The target is a GGDEF domain-containing protein from Acinetobacter.

Target sequence: MGNRRFFFTQTENLLRENLVKSMSIIVLDIDHFKKMNDQYGHYIGDVLLQSFATTVKSNLREQDLFARMGGEEFVVVLNNTTEIESQIIAKRICRAVATSKTQVAHAVLSMTVSLGVVHQVLPTQNSLQSLLNRADRALYQAKTLGRNQVQLAS

Starting binder sequence: MFEEFFRFDPKHQLLILLLMGAIIAYRQQAKNPEERRKAEKMLRLAKKAFKTEDPDEAERLMREVAEVAQ

Modelled complex:
Amino acid sequence: MGNRRFFFTQTENLLRENLVKSMSIIVLDIDHFKKMNDQYGHYIGDVLLQSFATTVKSNLREQDLFARMGGEEFVVVLNNTTEIESQIIAKRICRAVATSKTQVAHAVLSMTVSLGVVHQVLPTQNSLQSLLNRADRALYQAKTLGRNQVQLAS
Amino acid sequence: MFEEFFRFDPKHQLLILLLMGAIIAYRQQAKNPEERRKAEKMLRLAKKAFKTEDPDEAERLMREVAEVAQ
């Protein structure tokens, strides 16, 4: 942690070499996941997480980055994609999750996901924290507007 | 590329994830096999740094990424 400036410097150097000309960050949150864990138990919750991750990953390119941030929170990073391409990818993920089915014992379960998207042309004066805050606000908006949807950051 | 188990500072791990994205862009633009091998080594090290729960190991691995980048 004492070398956080080193990580910022390395990331800035690579981005400033004009190798990444734009970036989209998608934050994802599985709708009602705590309720599903409460209802079906932790083991089935883990099966659902694995099914979700597989579905999301199958809708991404090899170069796209996908990581779990916490319990039901995930992030996707799309480099060198247009804002429109990022929207198409996010909406495809949203639909794919909503239509996927997970077989557990005697039940077929399904999930939905809410997504917030921010797109940024590089280089930028905006901090990483500012971009994440904008994506988080868009995700919050997706949840308040009824979940199971994509919202774009302003 | 699916990564699991964020156990420490999520913003620190997100920075490593963004660095991995830049390394992937570098690999895709590699002009010869040596540049591609360099990028692949950097990516392998960054991925280990992203996955480890030991902050000292993560820092050491990221220093190694920087050395390879030079």

Nothing here is measured in an experiment: all structures and effects on binding are computational predictions.

What happens when the binder receives E3D+L17K+F50L? Its E3 forms a backbone hydrogen bond with target R68, L17 rests against target L65, A67 and V77, and F50 also touches A67. Predicted affinity is far lower than for the parent sequence, the best design so far, and no reliable pose emerges. A lysine charge on that nonpolar patch is a plausible cause, though the three mutations cannot be separated.

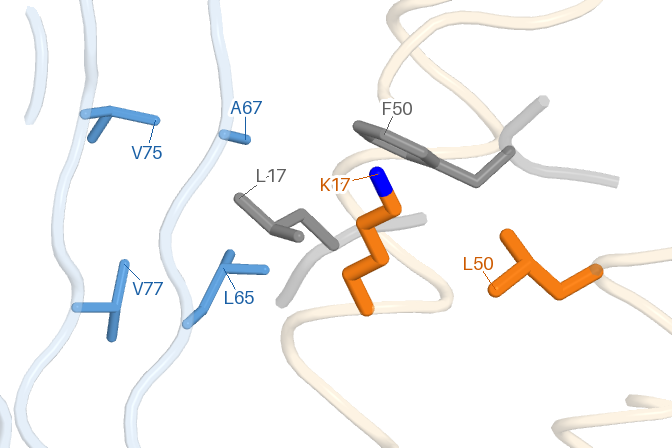
L17K and F50L near target L65, A67, V75 and V77, with old side chains in gray, new ones in orange and target residues in blue. Each close-up shows one of several predicted models, with close polar atoms joined by dashes; some don't hold up in repeat predictions, and the text doesn't count them.

How does L17T fare on its own? It replaces the same leucine, which lies on target L65, A67 and V77. Predicted affinity falls sharply, and the complex cannot be modelled with confidence. Threonine is shorter and more polar, so this patch probably needs a substantial hydrophobic side chain, which would fit the lysine result too.

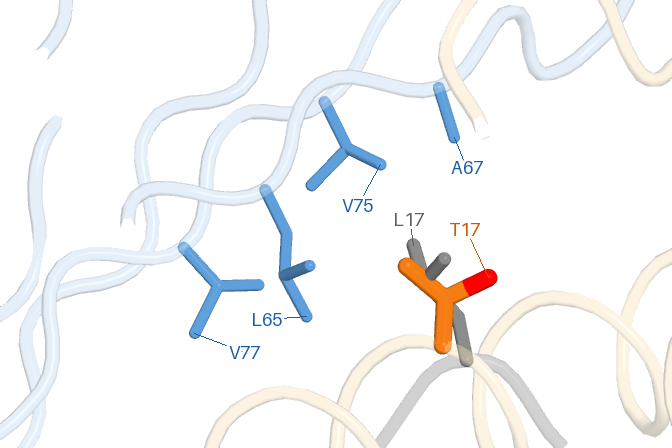
L17T beside target L65, A67, V75 and V77.

What does Q29K do? The binder's glutamine hydrogen-bonds to the backbone of target L19. This candidate ranks worse, and its placement is uncertain. Lysine can donate hydrogen bonds, but its extra reach and charge may not suit a site near target K21.

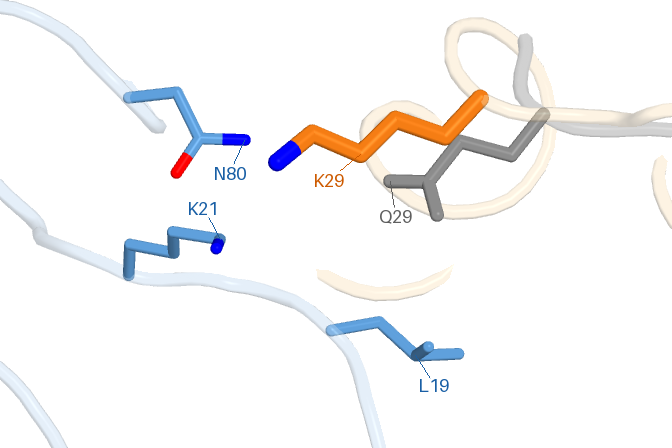
Q29K with target L19, K21 and N80.

And I24K+Y26H+R63Q? In the parent sequence, I24 contacts target Q63 and L65, Y26 leans on target L19, and R63 lies against target F6. Predicted binding is reduced, with no dependable pose to inspect. Each mutation gives up nonpolar surface or adds polarity at a packing contact, so any of them could contribute.

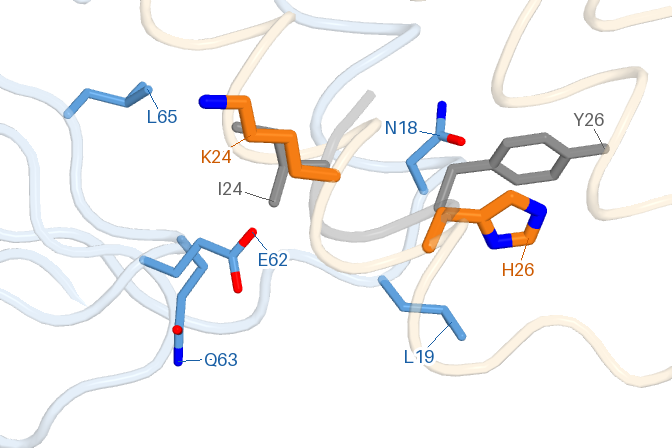
I24K and Y26H with target N18, L19, E62, Q63 and L65.

What comes of M1L+I23A+I24L? Binder M1 touches target L65, I23 only grazes target L14, and I24 sits on target Q63 and L65. The predicted effect is negative, and the binder's position is unresolved. All three residues stay nonpolar, which suggests that size or shape matters at one or more of these sites.

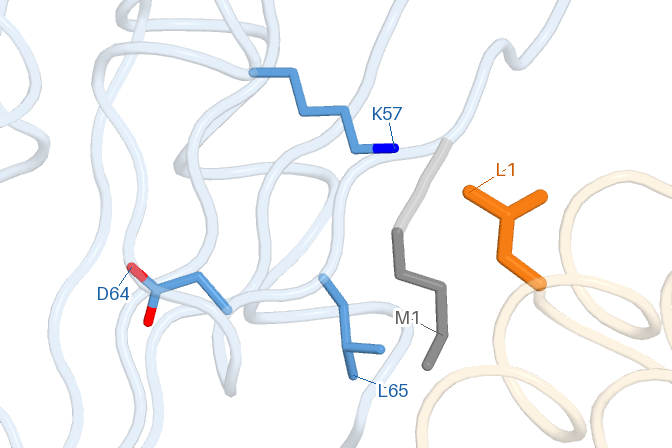
M1L near target K57, D64 and L65, with the variant laid onto the earlier design's pose.

How about E4Q+L15W+Q29L? Binder E4 brushes target R68, L15 nestles against target F8 and L128, and Q29 bonds to the backbone of target L19. The candidate ranks far worse and yields no trustworthy pose. Tryptophan may be too bulky for its site, and leucine cannot make the glutamine's hydrogen bond, but neither mutation is isolated here.

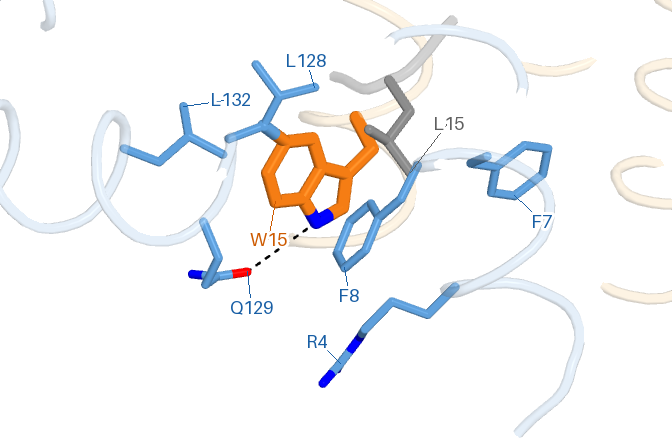
L15W among target R4, F7, F8, L128, Q129 and L132.

What is the effect of L15S, at that same contact with target F8 and L128? Predicted affinity rises, and this candidate becomes the parent sequence. Serine still touches F8 but no longer reaches L128. Binder G21 also loses its backbone hydrogen bond to target N79, and binder Q28 leaves target Q63. These losses do not explain the gain, though a crowded site would fit both this result and the tryptophan one.

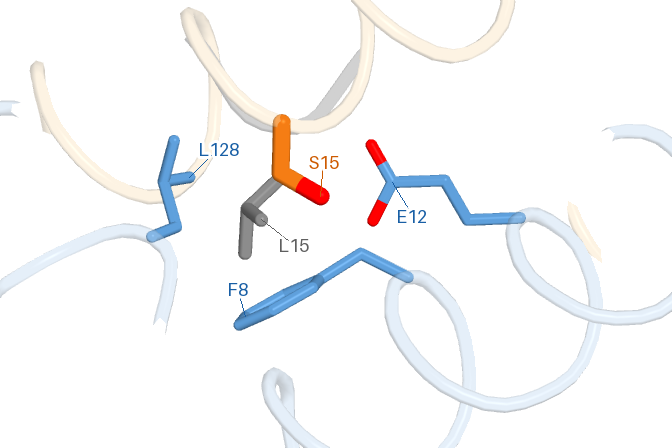
L15S next to target F8, E12 and L128.

What follows from P10R? This proline, near the start of the binder's first helix, has no lasting contact with the target. Predicted binding is improved, and the mutation is carried forward. Arginine lies along target E73 and forms salt bridges with both E73 and D136. Elsewhere, binder A66 picks up target F7 as H12 and E59 let go of it, and binder Q29 settles against target L19. The likely benefit is a long, positive side chain reaching previously unused acidic residues.

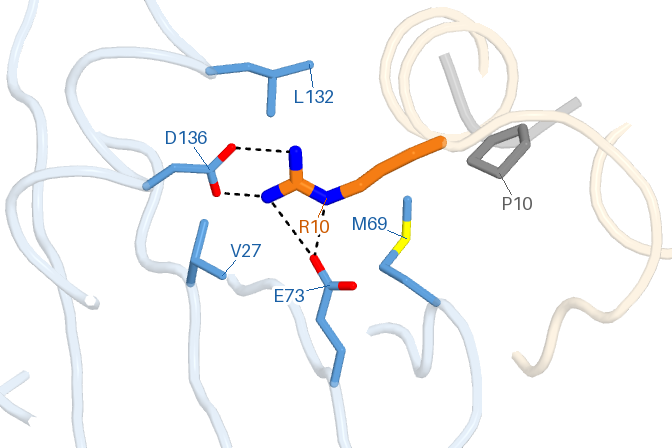
P10R with target V27, M69, E73, L132 and D136.

Next door, what does K11E do? The binder's lysine rests on target L128, Q129 and L132. Predicted binding is essentially unchanged, so the parent sequence stays. Glutamate keeps L128 and forms a salt bridge with target R5, but gives up Q129 and L132. In the binder's N-terminal loop, M1 loses a backbone bond to target D64 and F2 loses target A67. Gains and losses may simply cancel.

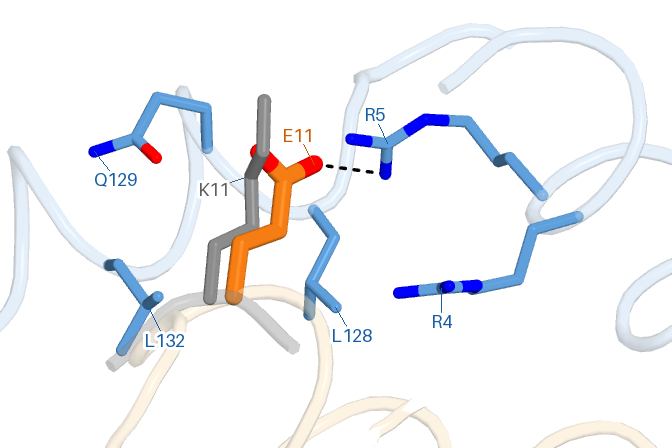
K11E with target R4, R5, L128, Q129 and L132.

What about E4Q alone? In the current parent sequence, the glutamate lies against target R68. The candidate ranks about the same and is not kept. Glutamine finds no stable partner, and the same M1 and F2 contacts disappear. The contact with R68 therefore seems to contribute little, and E4Q is an unlikely cause of the earlier drop with L15W and Q29L.

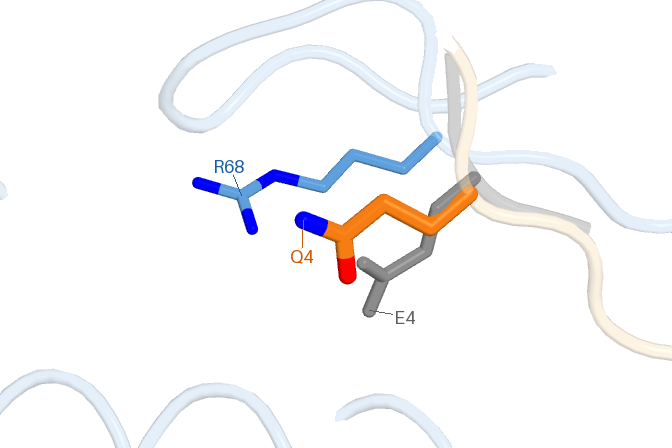
E4Q beside target R68.

How does E4N+L18M+E59M compare? Binder E4 touches target R68, L18 fits against target M23, V77 and L128, and E59 just skims target M1. Predicted affinity is lower. N4 makes no persistent contact, M18 keeps M23 and L128 but loses V77, and M59 gains target N3, R4 and F7. Binder M1 also loses its backbone bonds to target D64 and F66. Flexible methionine may fill the hydrophobic site at position 18 less well, but the other mutations could share the blame.

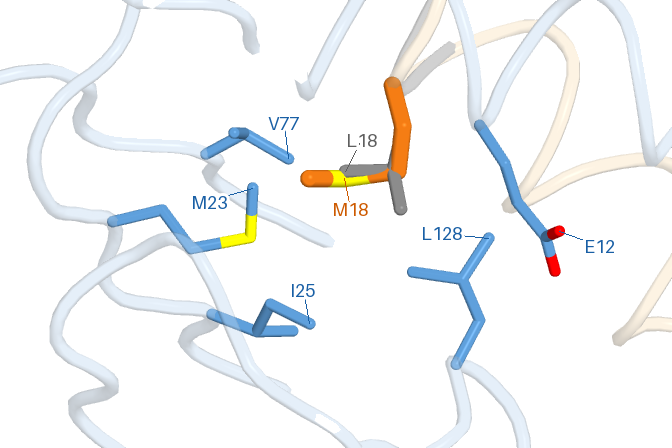
L18M among target E12, M23, I25, V77 and L128.

What happens with E3I+G21I+A25G? The backbone of binder E3 pairs with target F66 and R68, that of G21 bonds to target N79 in this parent's model, and A25 lightly touches target L19 and V20. The predicted effect is strongly negative. I3 keeps the backbone pairing, I21 presses on target L65, V77 and N79, and G25 makes only glancing contacts. The pose shifts, and binder R10 no longer lies along target E73. A bulky residue where glycine allowed a close approach may displace the helix, and a new glycine at 25 may also destabilize it.

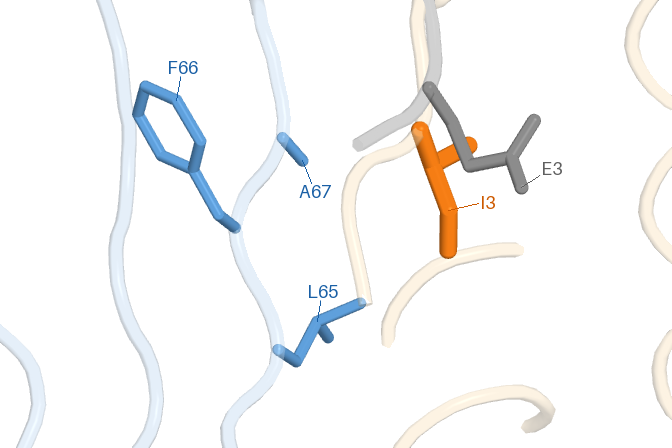
E3I alongside target L65, F66 and A67.

What does I24L do by itself? The isoleucine covers target Q63 and L65. Predicted affinity falls. Leucine touches the same residues, so the contacts offer no explanation. Isoleucine's branch near the backbone may fit this surface better, which would agree with both earlier candidates that replace it.

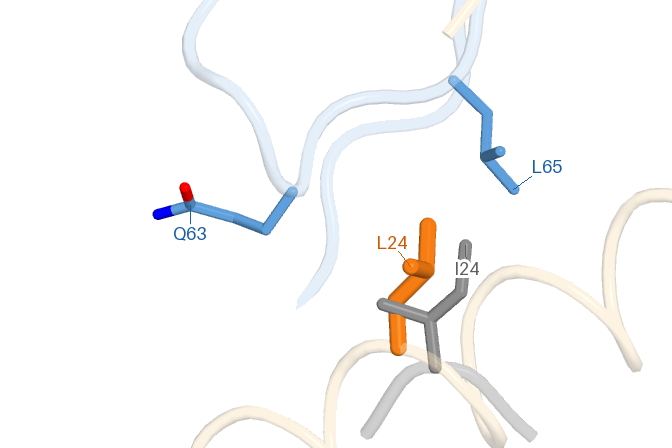
I24L against target Q63 and L65.

How does F2S+F5K+Y26L turn out? Binder F2 contacts target A53, F66, A67, R68 and F74, F5 makes a backbone hydrogen bond with R68, and Y26 touches target L15 and L19. Predicted affinity is about level, and the parent sequence is retained. Neither S2 nor K5 holds on to the target, binder M1 and E3 lose backbone bonds, and L26 keeps only L19. Unless something compensates for these losses, the N-terminal loop matters much less than its extensive contacts imply.

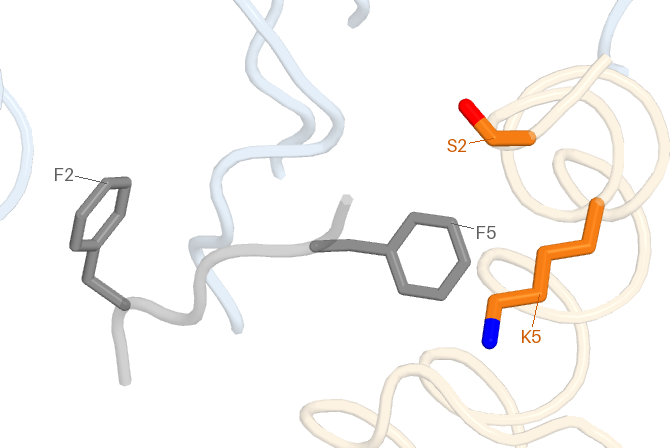
F2S and F5K, with the old binder laid onto the new pose and no target residue close enough to be drawn.

And H12Q? The binder's histidine currently sits against target R4. The predicted effect is neutral, so the mutation is set aside. Glutamine has no consistent contact, binder K11 loses target Q129, and binder F50 moves from target A67 to F8. The histidine ring appears dispensable.

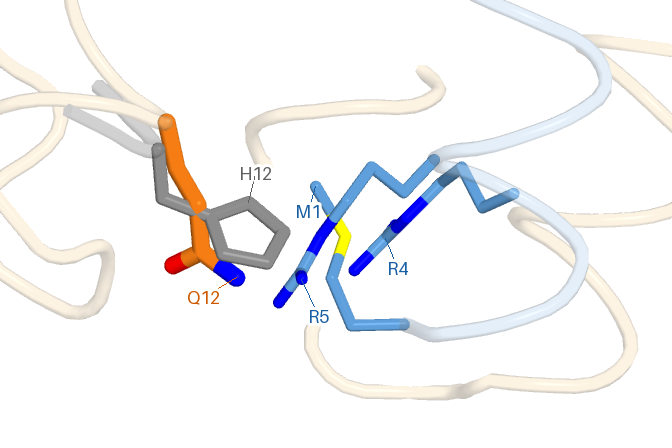
H12Q near target M1, R4 and R5.

What results from F5P+L18I+A25V? Binder F5 has its backbone bond to target R68, L18 lies on target M23, V77 and L128, and A25 only just reaches target L19 and V20. Predicted affinity is higher, making this the new parent sequence. P5 has no stable contact, while I18 trades V77 for target T11 and L15 and keeps M23 and L128. V25 now sits firmly on L19 and V20. Binder H12, A22 and R63 gain target F7, L14 and F6, respectively, while binder E4, Y26 and M62 lose target R68, L15 and F8. Better hydrophobic filling along the first helix is a likely reason, although no single mutation can be credited.

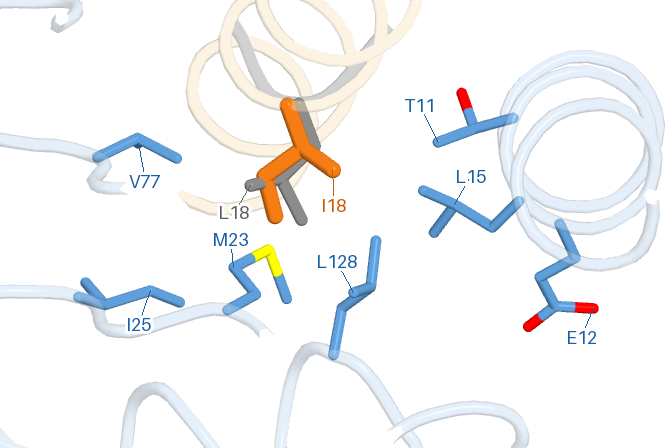
L18I among target T11, E12, L15, M23, I25, V77 and L128.

What about I18R+Y26H+R63N? Binder I18 occupies the site formed by target T11, L15, M23 and L128, Y26 rests on target L19, and R63 on target F6. Predicted binding is greatly reduced. The pose moves, R18 retains only M23 and L128, H26 switches to target L14, and N63 makes no lasting contact. Placing a charge in a largely hydrophobic site is probably costly. However, Y26H and a shorter residue at 63 also appear together in an earlier candidate that ranks worse, so they may contribute.

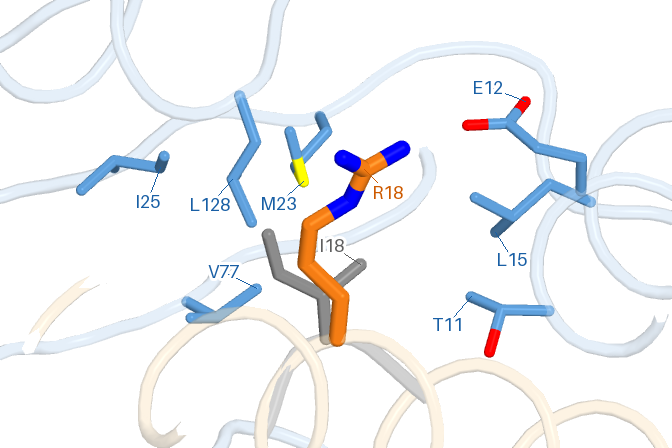
I18R among target T11, E12, L15, M23, I25, V77 and L128.

The best design overall carries F5P+P10R+S15 in place of the original F5, P10 and L15, together with L18I+A25V. It ranks far better than the starting binder, and its interface is predicted with confidence.

Final binder sequence: MFEEPFRFDRKHQLSILILMGAIIVYRQQAKNPEERRKAEKMLRLAKKAFKTEDPDEAERLMREVAEVAQ

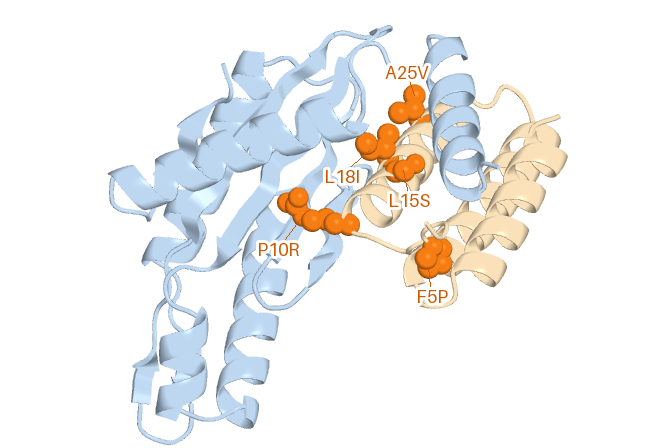
The whole final complex, with the target in pale blue, the binder in pale orange and side chains that differ from the start as orange spheres.

What, then, does this target want from a binder? The predictions favor an interface carried by the first helix, with well-fitted hydrophobic side chains. Leucine at binder position 17 covers target L65, A67 and V77, and isoleucine at 24 is preferred to leucine against target Q63 and L65. Isoleucine at 18, facing target T11, L15, M23 and L128, and valine at 25, on target L19 and V20, are favored as part of a combination. Beside this core, the predictions favor arginine at 10 to pair with target E73 and D136, and a small serine at 15 next to target F8. Glutamine at 29 is preferred to lysine, and with less certainty, glycine at 21 and arginine at 63 are worth keeping.

The N-terminal loop and positions 11 and 12 appear more tolerant, so contacts there are a poor guide to predicted affinity. The changes to avoid are a short polar residue at 17 and, judging from combined mutations, charges at 17, 18 or 24, bulk at 15 or 21, and histidine at 26.